Side-chain substitutions in a nanobody designed against YtxJ

The target was the bacillithiol system protein YtxJ from Bacillaceae, possibly a single domain of it: MIELKELQSNEELEQVWENSQQNPVLLFKHSTTCPISAGAFKQYQSFLEASDENLDGYIVKVIESKDISNQIAAETNVKHESPQIFLIKDKEVLWHTSHSKITAESISRELKNA

The starting binder was a nanobody, numbered sequentially along its chain: QVQLQESGGGLVQPGGSLRLSCAASGDTSNIHAMGWYRQAPGHQRELVAVKPKIARPEYTESVKGRFTISRDNARKMVYLQMNSLKPEDTAVYYCNARAYYNVGGELETESYWGQGTQVTVSS

Co-folded model of the target and the binder:
Amino acid sequence: MIELKELQSNEELEQVWENSQQNPVLLFKHSTTCPISAGAFKQYQSFLEASDENLDGYIVKVIESKDISNQIAAETNVKHESPQIFLIKDKEVLWHTSHSKITAESISRELKNA
Amino acid sequence: QVQLQESGGGLVQPGGSLRLSCAASGDTSNIHAMGWYRQAPGHQRELVAVKPKIARPEYTESVKGRFTISRDNARKMVYLQMNSLKPEDTAVYYCNARAYYNVGGELETESYWGQGTQVTVSS
Repeated sequence: MIELKELQSNEELEQVWENSQQNPVLLFKHSTTCPISAGAFKQYQSFLEASDENLDGYIVKVIESKDISNQIAAETNVKHESPQIFLIKDKEVLWHTSHSKITAESISRELKNA
Repeated sequence: QVQLQESGGGLVQPGGSLRLSCAASGDTSNIHAMGWYRQAPGHQRELVAVKPKIARPEYTESVKGRFTISRDNARKMVYLQMNSLKPEDTAVYYCNARAYYNVGGELETESYWGQGTQVTVSS
């Protein structure tokens, strides 16, 4: 079981980038008012609950933390989407996807390929 | 508020190599990407290579496999290793930095440019 952590500041995002040099990082952009985002978030949670892997799991609420969400798009050079998930290792995006493509299976598959 | 200073340009024969350097100074903490553009006489400035903070480098097609962008001391130096140079690579090369400003939940971005360094590939 991997504990899910919510980002509350840009300083915490910088720490996420640094931590990606120690363990792979999953970073999820969530829209709390969107049913598609709620469905994708359940898939992400199911993955985290079932995983015994050594990785870090994060969430950003895109409406409440728009500044963090915008900083992610700028620093990864990946267009903002919501819901959206990133797999990051060694300060590089290895994989990202959005909307209904976010599943426990796709996360597990891409993590094995990392 | 970011200053960029290029160096390393010059005259080289076809097939030769050059390494361009760019030093960033000033308020560098908000830089989210650094890169190189070039402009040949009579042409528009074009992207050569960009290295985003949290992404793999991207290159224009004509330089893939020949040019490599890298960063040293993380956020303050960027380099462009140019191998197998061709006459069509002749241009002024400009260092570019893209920085963001986060004001009250709004993210604004600005580009900063160096003065340029001439690269001439000729026999």

Every structure and binding outcome described here was predicted by computation, not measured.

The substitution K53N, in the binder's CDR2, weakened the modelled interaction. K53 had formed salt bridges with the target's E14 and E75, which a shorter, neutral asparagine cannot do. The variant could not be placed reliably on the target, and the starting sequence remained the working design.

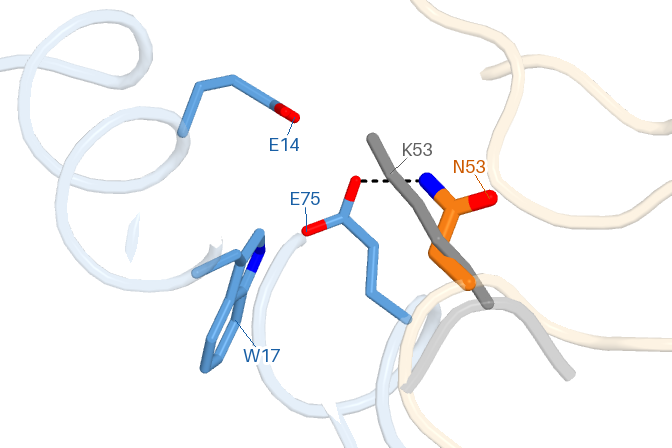
K53N near target E14, W17 and E75, with the old side chain gray, the new one orange and target residues blue. Here and below, any dashes link polar atoms that lie close in one sampled model; the description keeps to bonds found in a majority of the models.

K53H/I54W was predicted to bind far worse and gave no dependable complex. I54 had rested against target W17, E75, T76, K91 and E92, with a main-chain hydrogen bond to E75. Tryptophan may have been too bulky there, but the lysine's salt bridges were given up in the same step.

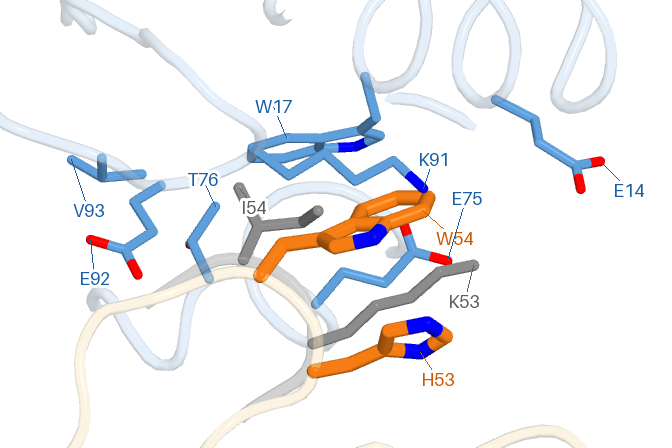
K53H/I54W beside target E14, W17, E75, T76, K91 and E92.

P52F/E106D was strongly favored by the calculation and became the working design. In CDR2, F52 lay against the target's loop residue N77, as proline had. In CDR3, E106 had grazed target K66, whereas D106 grazed N70. Phenylalanine offers a broader face and a freer backbone than proline, but these similar contacts did not reveal which substitution mattered.

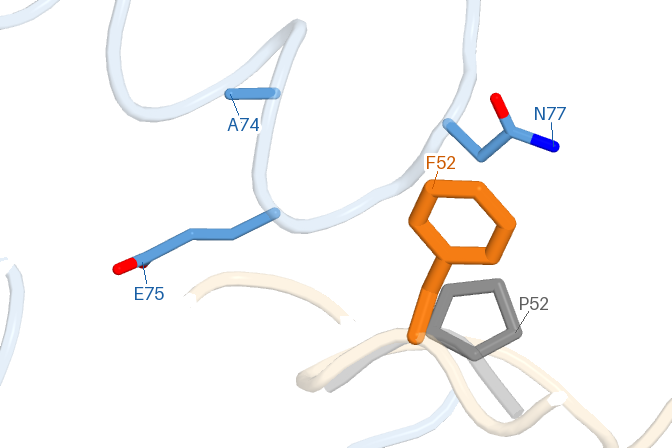
P52F with target A74, E75 and N77.

I54Y/G105D scored below the working design. Y54 gained a hydrogen bond to target E14 but no longer touched T76 or E92, and the binder's R56 stopped packing against E92. In CDR3, D105 met target K66, replacing the glycine's backbone hydrogen bond to N70. The new contacts apparently did not repay the losses.

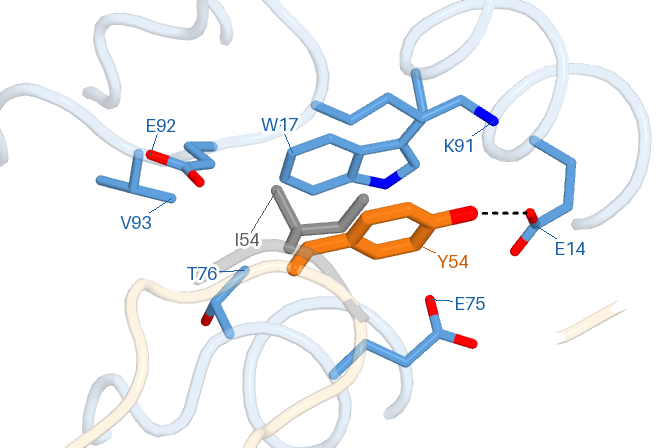
I54Y among target E14, W17, E75, T76, K91 and E92.

With H32F/F52P, the modelled interaction became weaker. F32, in CDR1, covered the target's helical A74 and E75 as histidine had, and the restored proline still met N77. The unchanged partners left the decline unexplained.

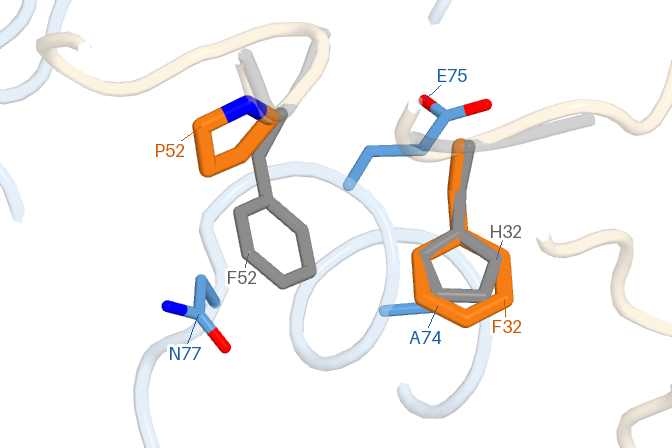
H32F/F52P next to target A74, E75 and N77.

K51S made the nanobody much less likely to bind, by the model. Neither residue at this CDR2 position touched the target consistently, and new backbone hydrogen bonds even appeared, from binder I54 to target V93 and from binder G105 to target K66. The contacts did not account for the drop; the lysine may have helped shape the loop.

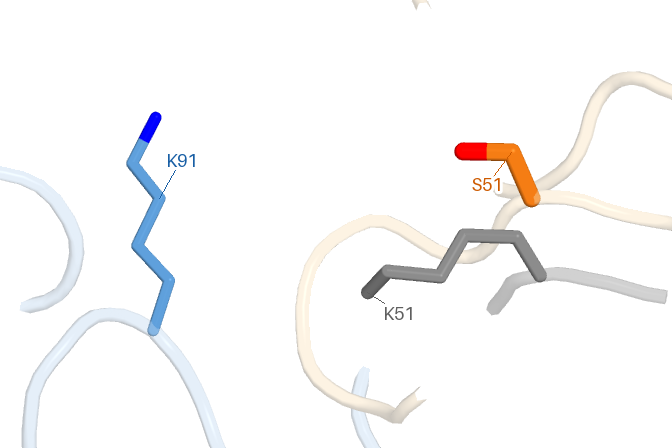
K51S and target K91.

F52L/A55E scored far below the working design, with no credible binding arrangement. It removed the ring beside target N77 and enlarged A55, a CDR2 residue that had only brushed target E75, T76, K91 and E92. A glutamate could be crowded there or repelled by the acidic neighbors, although either substitution might have been responsible.

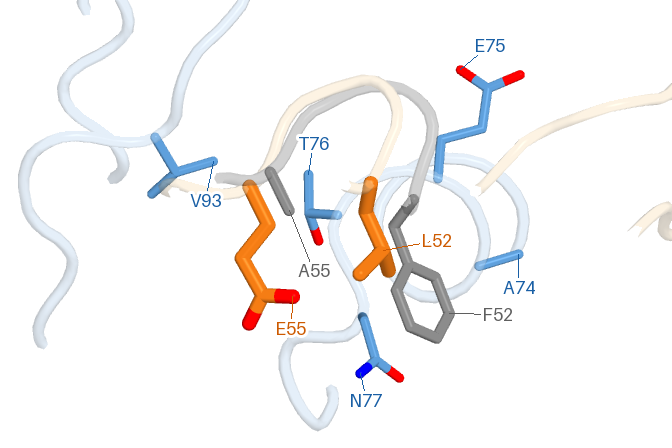
F52L/A55E near target A74, E75, T76, N77 and V93.

The calculation strongly disfavored F52P/G105D, and the position of the binder became uncertain. The variant gave up both the phenylalanine at target N77 and the glycine that had bonded to target N70. Each substitution had already appeared in a disfavored pair, casting suspicion on both without separating their effects.

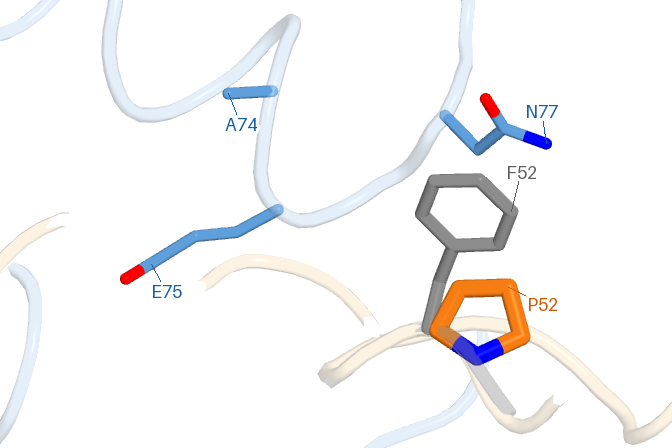
F52P beside target A74, E75 and N77.

H32N was predicted to bind worse. Asparagine formed a hydrogen bond to the backbone of target A74 and still packed there, but lost histidine's contact with E75. Even with an added bond from binder G105 to target K66, polar contacts seemed a poor exchange for a ring spanning A74 and E75.

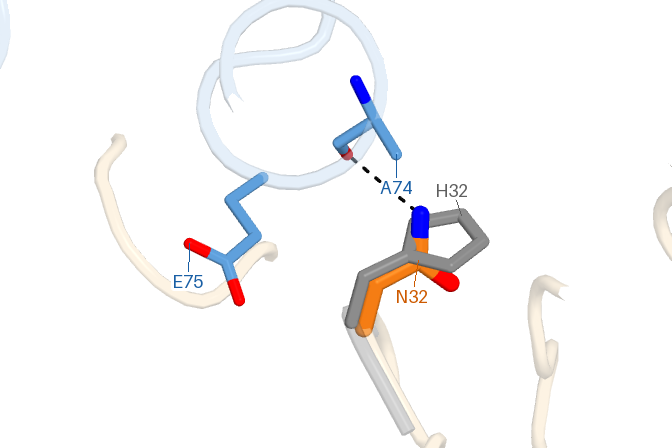
H32N with target A74 and E75.

P57Y greatly weakened the modelled interaction. Neither side chain at this CDR2 position had lasting contact with the target, but the adjacent R56 lost its salt bridge and packing with target E92. The rigid proline probably held the arginine in position.

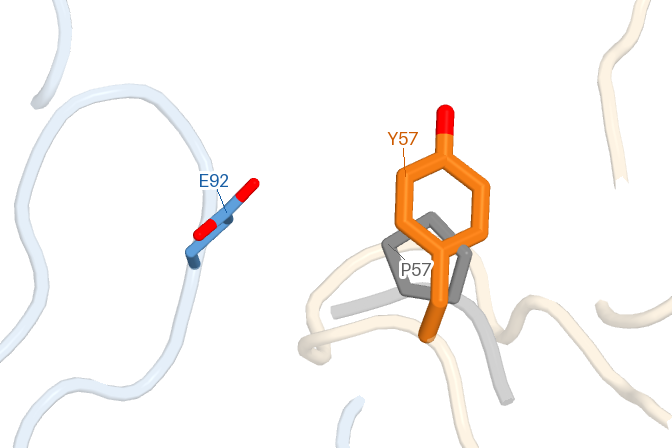
P57Y and target E92.

I54L was disfavored by the calculation. Leucine kept the contacts with target W17, E75, T76 and K91 but lost E92, while backbone hydrogen bonds were gained from L54 to target V93 and from G105 to target K66. Since leucine and isoleucine are isomers, the site appeared sensitive to shape as well as hydrophobicity.

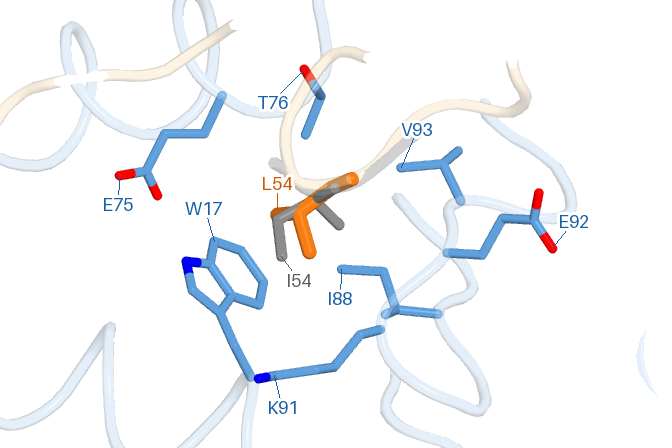
I54L among target W17, E75, T76, K91, E92 and V93.

H32F alone was predicted to bind better and was carried into the working design. Phenylalanine kept both target A74 and E75 as partners, although the binder's Y100 lost contact with A74. A larger, less polar ring plausibly suited the alanine's methyl group and the glutamate's hydrocarbon stem. The result also pointed to F52P as the liability in H32F/F52P.

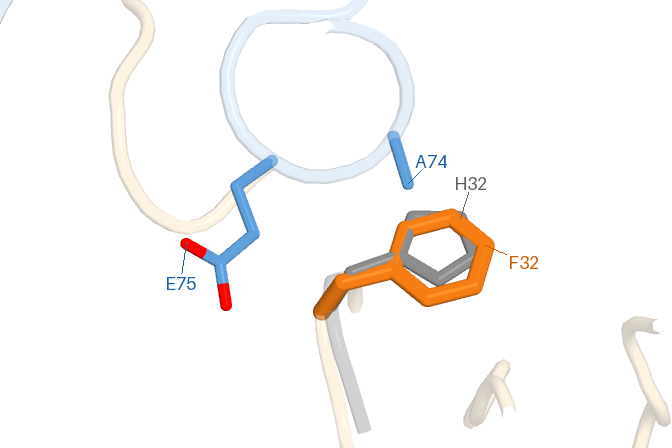
H32F against target A74 and E75.

With A55I, binding became much less likely by the model, and no trustworthy complex emerged. Alanine had sat at the margin of target E75, T76, K91 and E92. As the earlier glutamate variant had also fared badly, limited room was a simpler inference than charge alone.

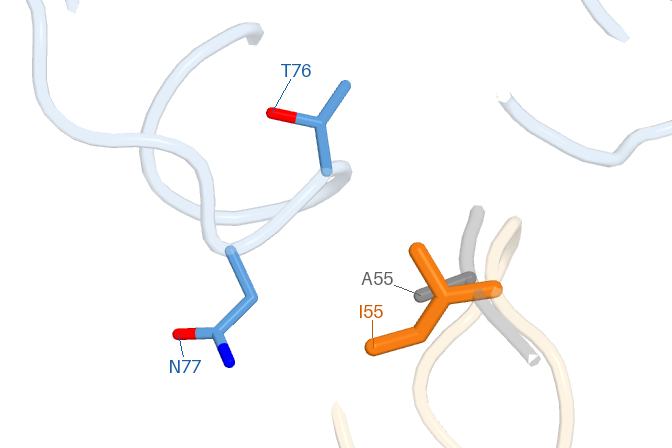
A55I beside target T76 and N77.

F32Y/E58L scored about level with the working design and was not adopted. Tyrosine covered target A74 and E75 as phenylalanine had, and CDR2 residue 58 only skimmed N77 in either form. Unless the effects cancelled, both the added hydroxyl and the lost charge were tolerated.

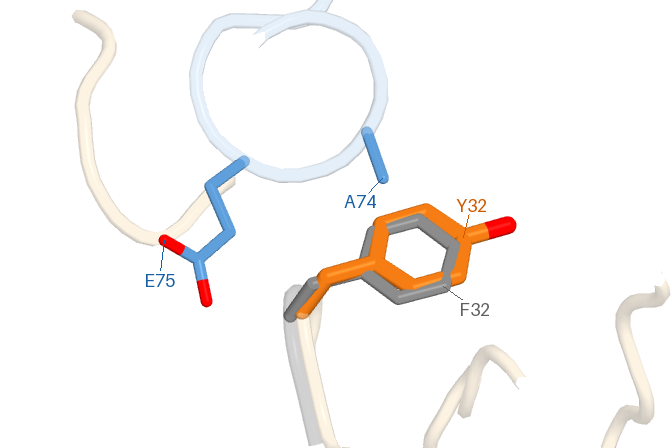
F32Y with target A74 and E75.

R98K left predicted binding essentially unchanged, and arginine was retained. This CDR3 substitution preserved the positive charge at a position where neither residue engaged the target steadily.

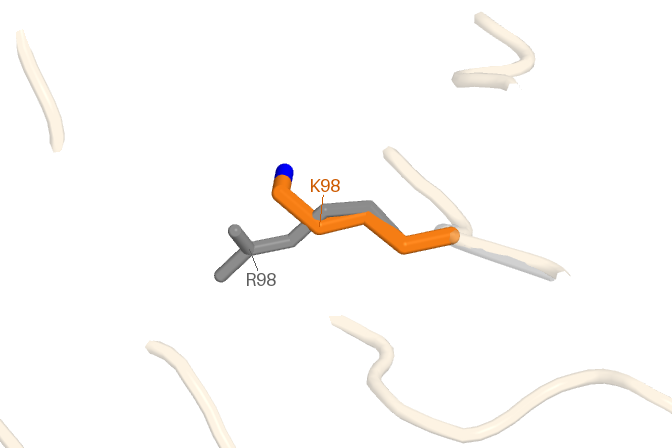
R98K, with no target residue close enough to be drawn.

K53N/V103G strengthened the modelled interaction and became the working design. N53 hydrogen-bonded to target E75 and packed against it, replacing the lysine's salt bridges. In CDR3, V103 had made no regular contact, whereas G103 lightly touched target D67. Binder G104 gained a backbone hydrogen bond to D67, and Y100 and L107 gained contact with target A74. Glycine may have let the loop settle against the helix. Because K53N alone had been disfavored in the starting sequence, its effect was either outweighed here or dependent on the other substitutions.

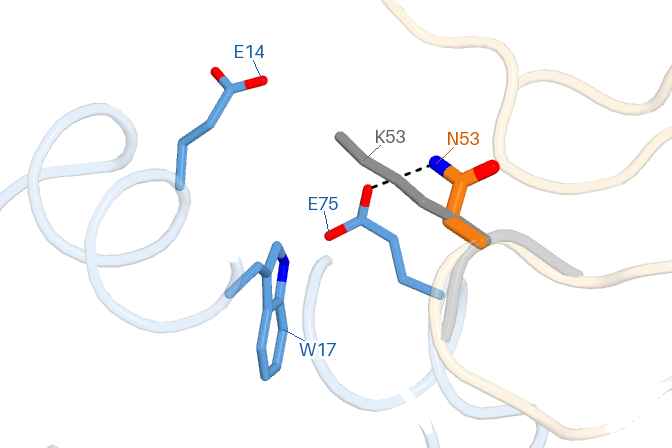
K53N near target E14, W17 and E75.

Y100L/N102S, both in CDR3, was predicted to bind worse. Leucine still packed against target Q71 and A74 but lacked tyrosine's hydrogen bond to Q71, and serine lost asparagine's contact with D67. Binder G104, G105 and D106 also lost their bonds to target D67, N70 and K66, respectively. Although N53 gained a backbone bond to target E75, the pair appeared to loosen CDR3 as a whole.

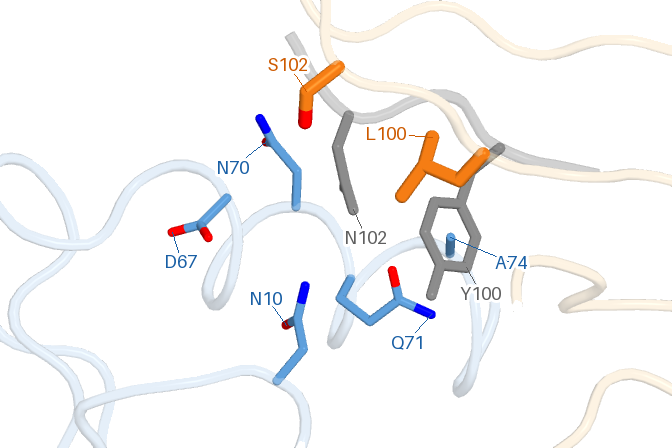
Y100L/N102S facing target D67, N70, Q71 and A74.

F32L was heavily disfavored by the calculation. Leucine touched target A74 but not E75, and CDR3 lost the contacts of Y100 with A74 and of N102 and G104 with D67. Like asparagine, leucine failed to span the patch, suggesting that a ring was needed there and might also support CDR3.

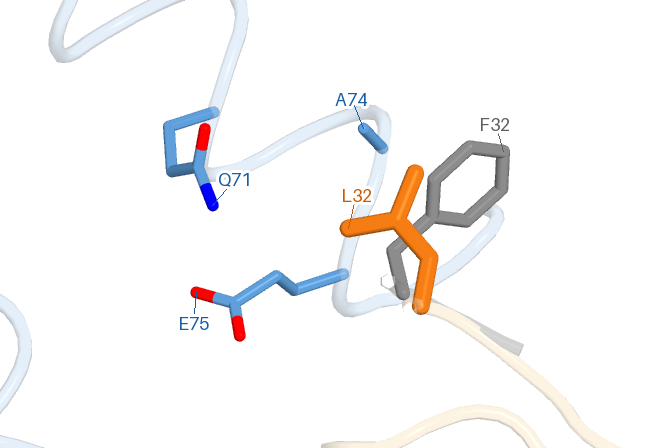
F32L beside target Q71, A74 and E75.

E108V made no appreciable difference to the modelled interaction and was not kept. Neither residue at this CDR3 position held a contact with the target, consistent with the indifference to its charge.

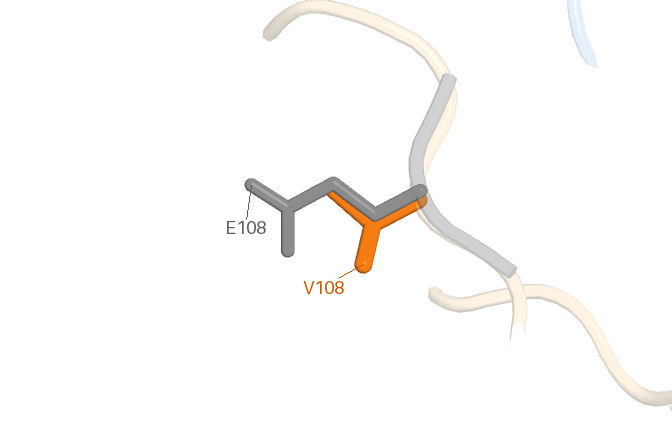
E108V, with no target residue near enough to be shown.

The best design overall carried H32F/P52F/K53N/V103G/E106D. It was predicted to bind far better than the starting nanobody, with a confidently modelled interface.

Its sequence was: QVQLQESGGGLVQPGGSLRLSCAASGDTSNIFAMGWYRQAPGHQRELVAVKFNIARPEYTESVKGRFTISRDNARKMVYLQMNSLKPEDTAVYYCNARAYYNGGGDLETESYWGQGTQVTVSS

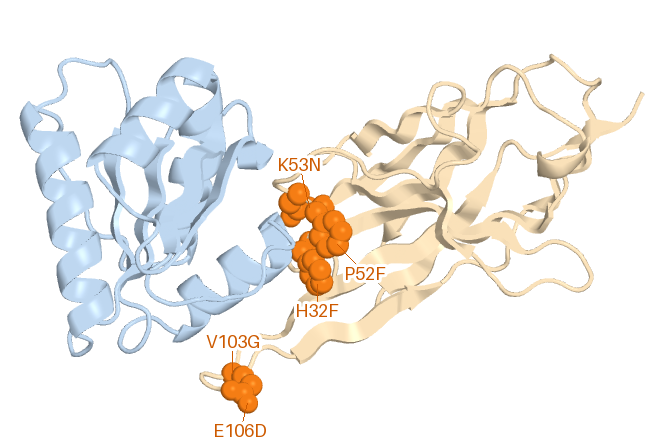
The final complex, with the target pale blue, the binder pale orange and side chains that differ from the start as orange spheres.

The predictions favored a binder that covered the target's helix from K66 to T76 and reached the adjoining N77, K91 and E92. They preferred an aromatic ring at binder position 32 over target A74 and E75, and phenylalanine at 52 against N77, where E58 also formed a hydrogen bond in the final complex. Isoleucine fitted best of the residues tried at 54, between target W17 and E92, with its backbone bonded to E75. Position 53 offered E75 a polar partner, and R56 supplied a positive charge for E92.

In CDR3, the favored arrangement had Y100 hydrogen-bonded to target Q71, N102 against D67, an acidic D106 paired with K66, and a hydrophobic L107 over N70 and A74. A flexible run of glycines from 103 to 105 accompanied backbone bonds to D67 and N70, although the individual contributions in this loop were not isolated.

The calculations argued against non-aromatic residues at 32, a return to proline at 52, and larger side chains at 54 or 55. They also favored keeping K51 and P57, which seemed to support CDR2 without gripping the target themselves. Additional hydrogen bonds were no guarantee of better predicted binding, especially when they came at the cost of existing packing.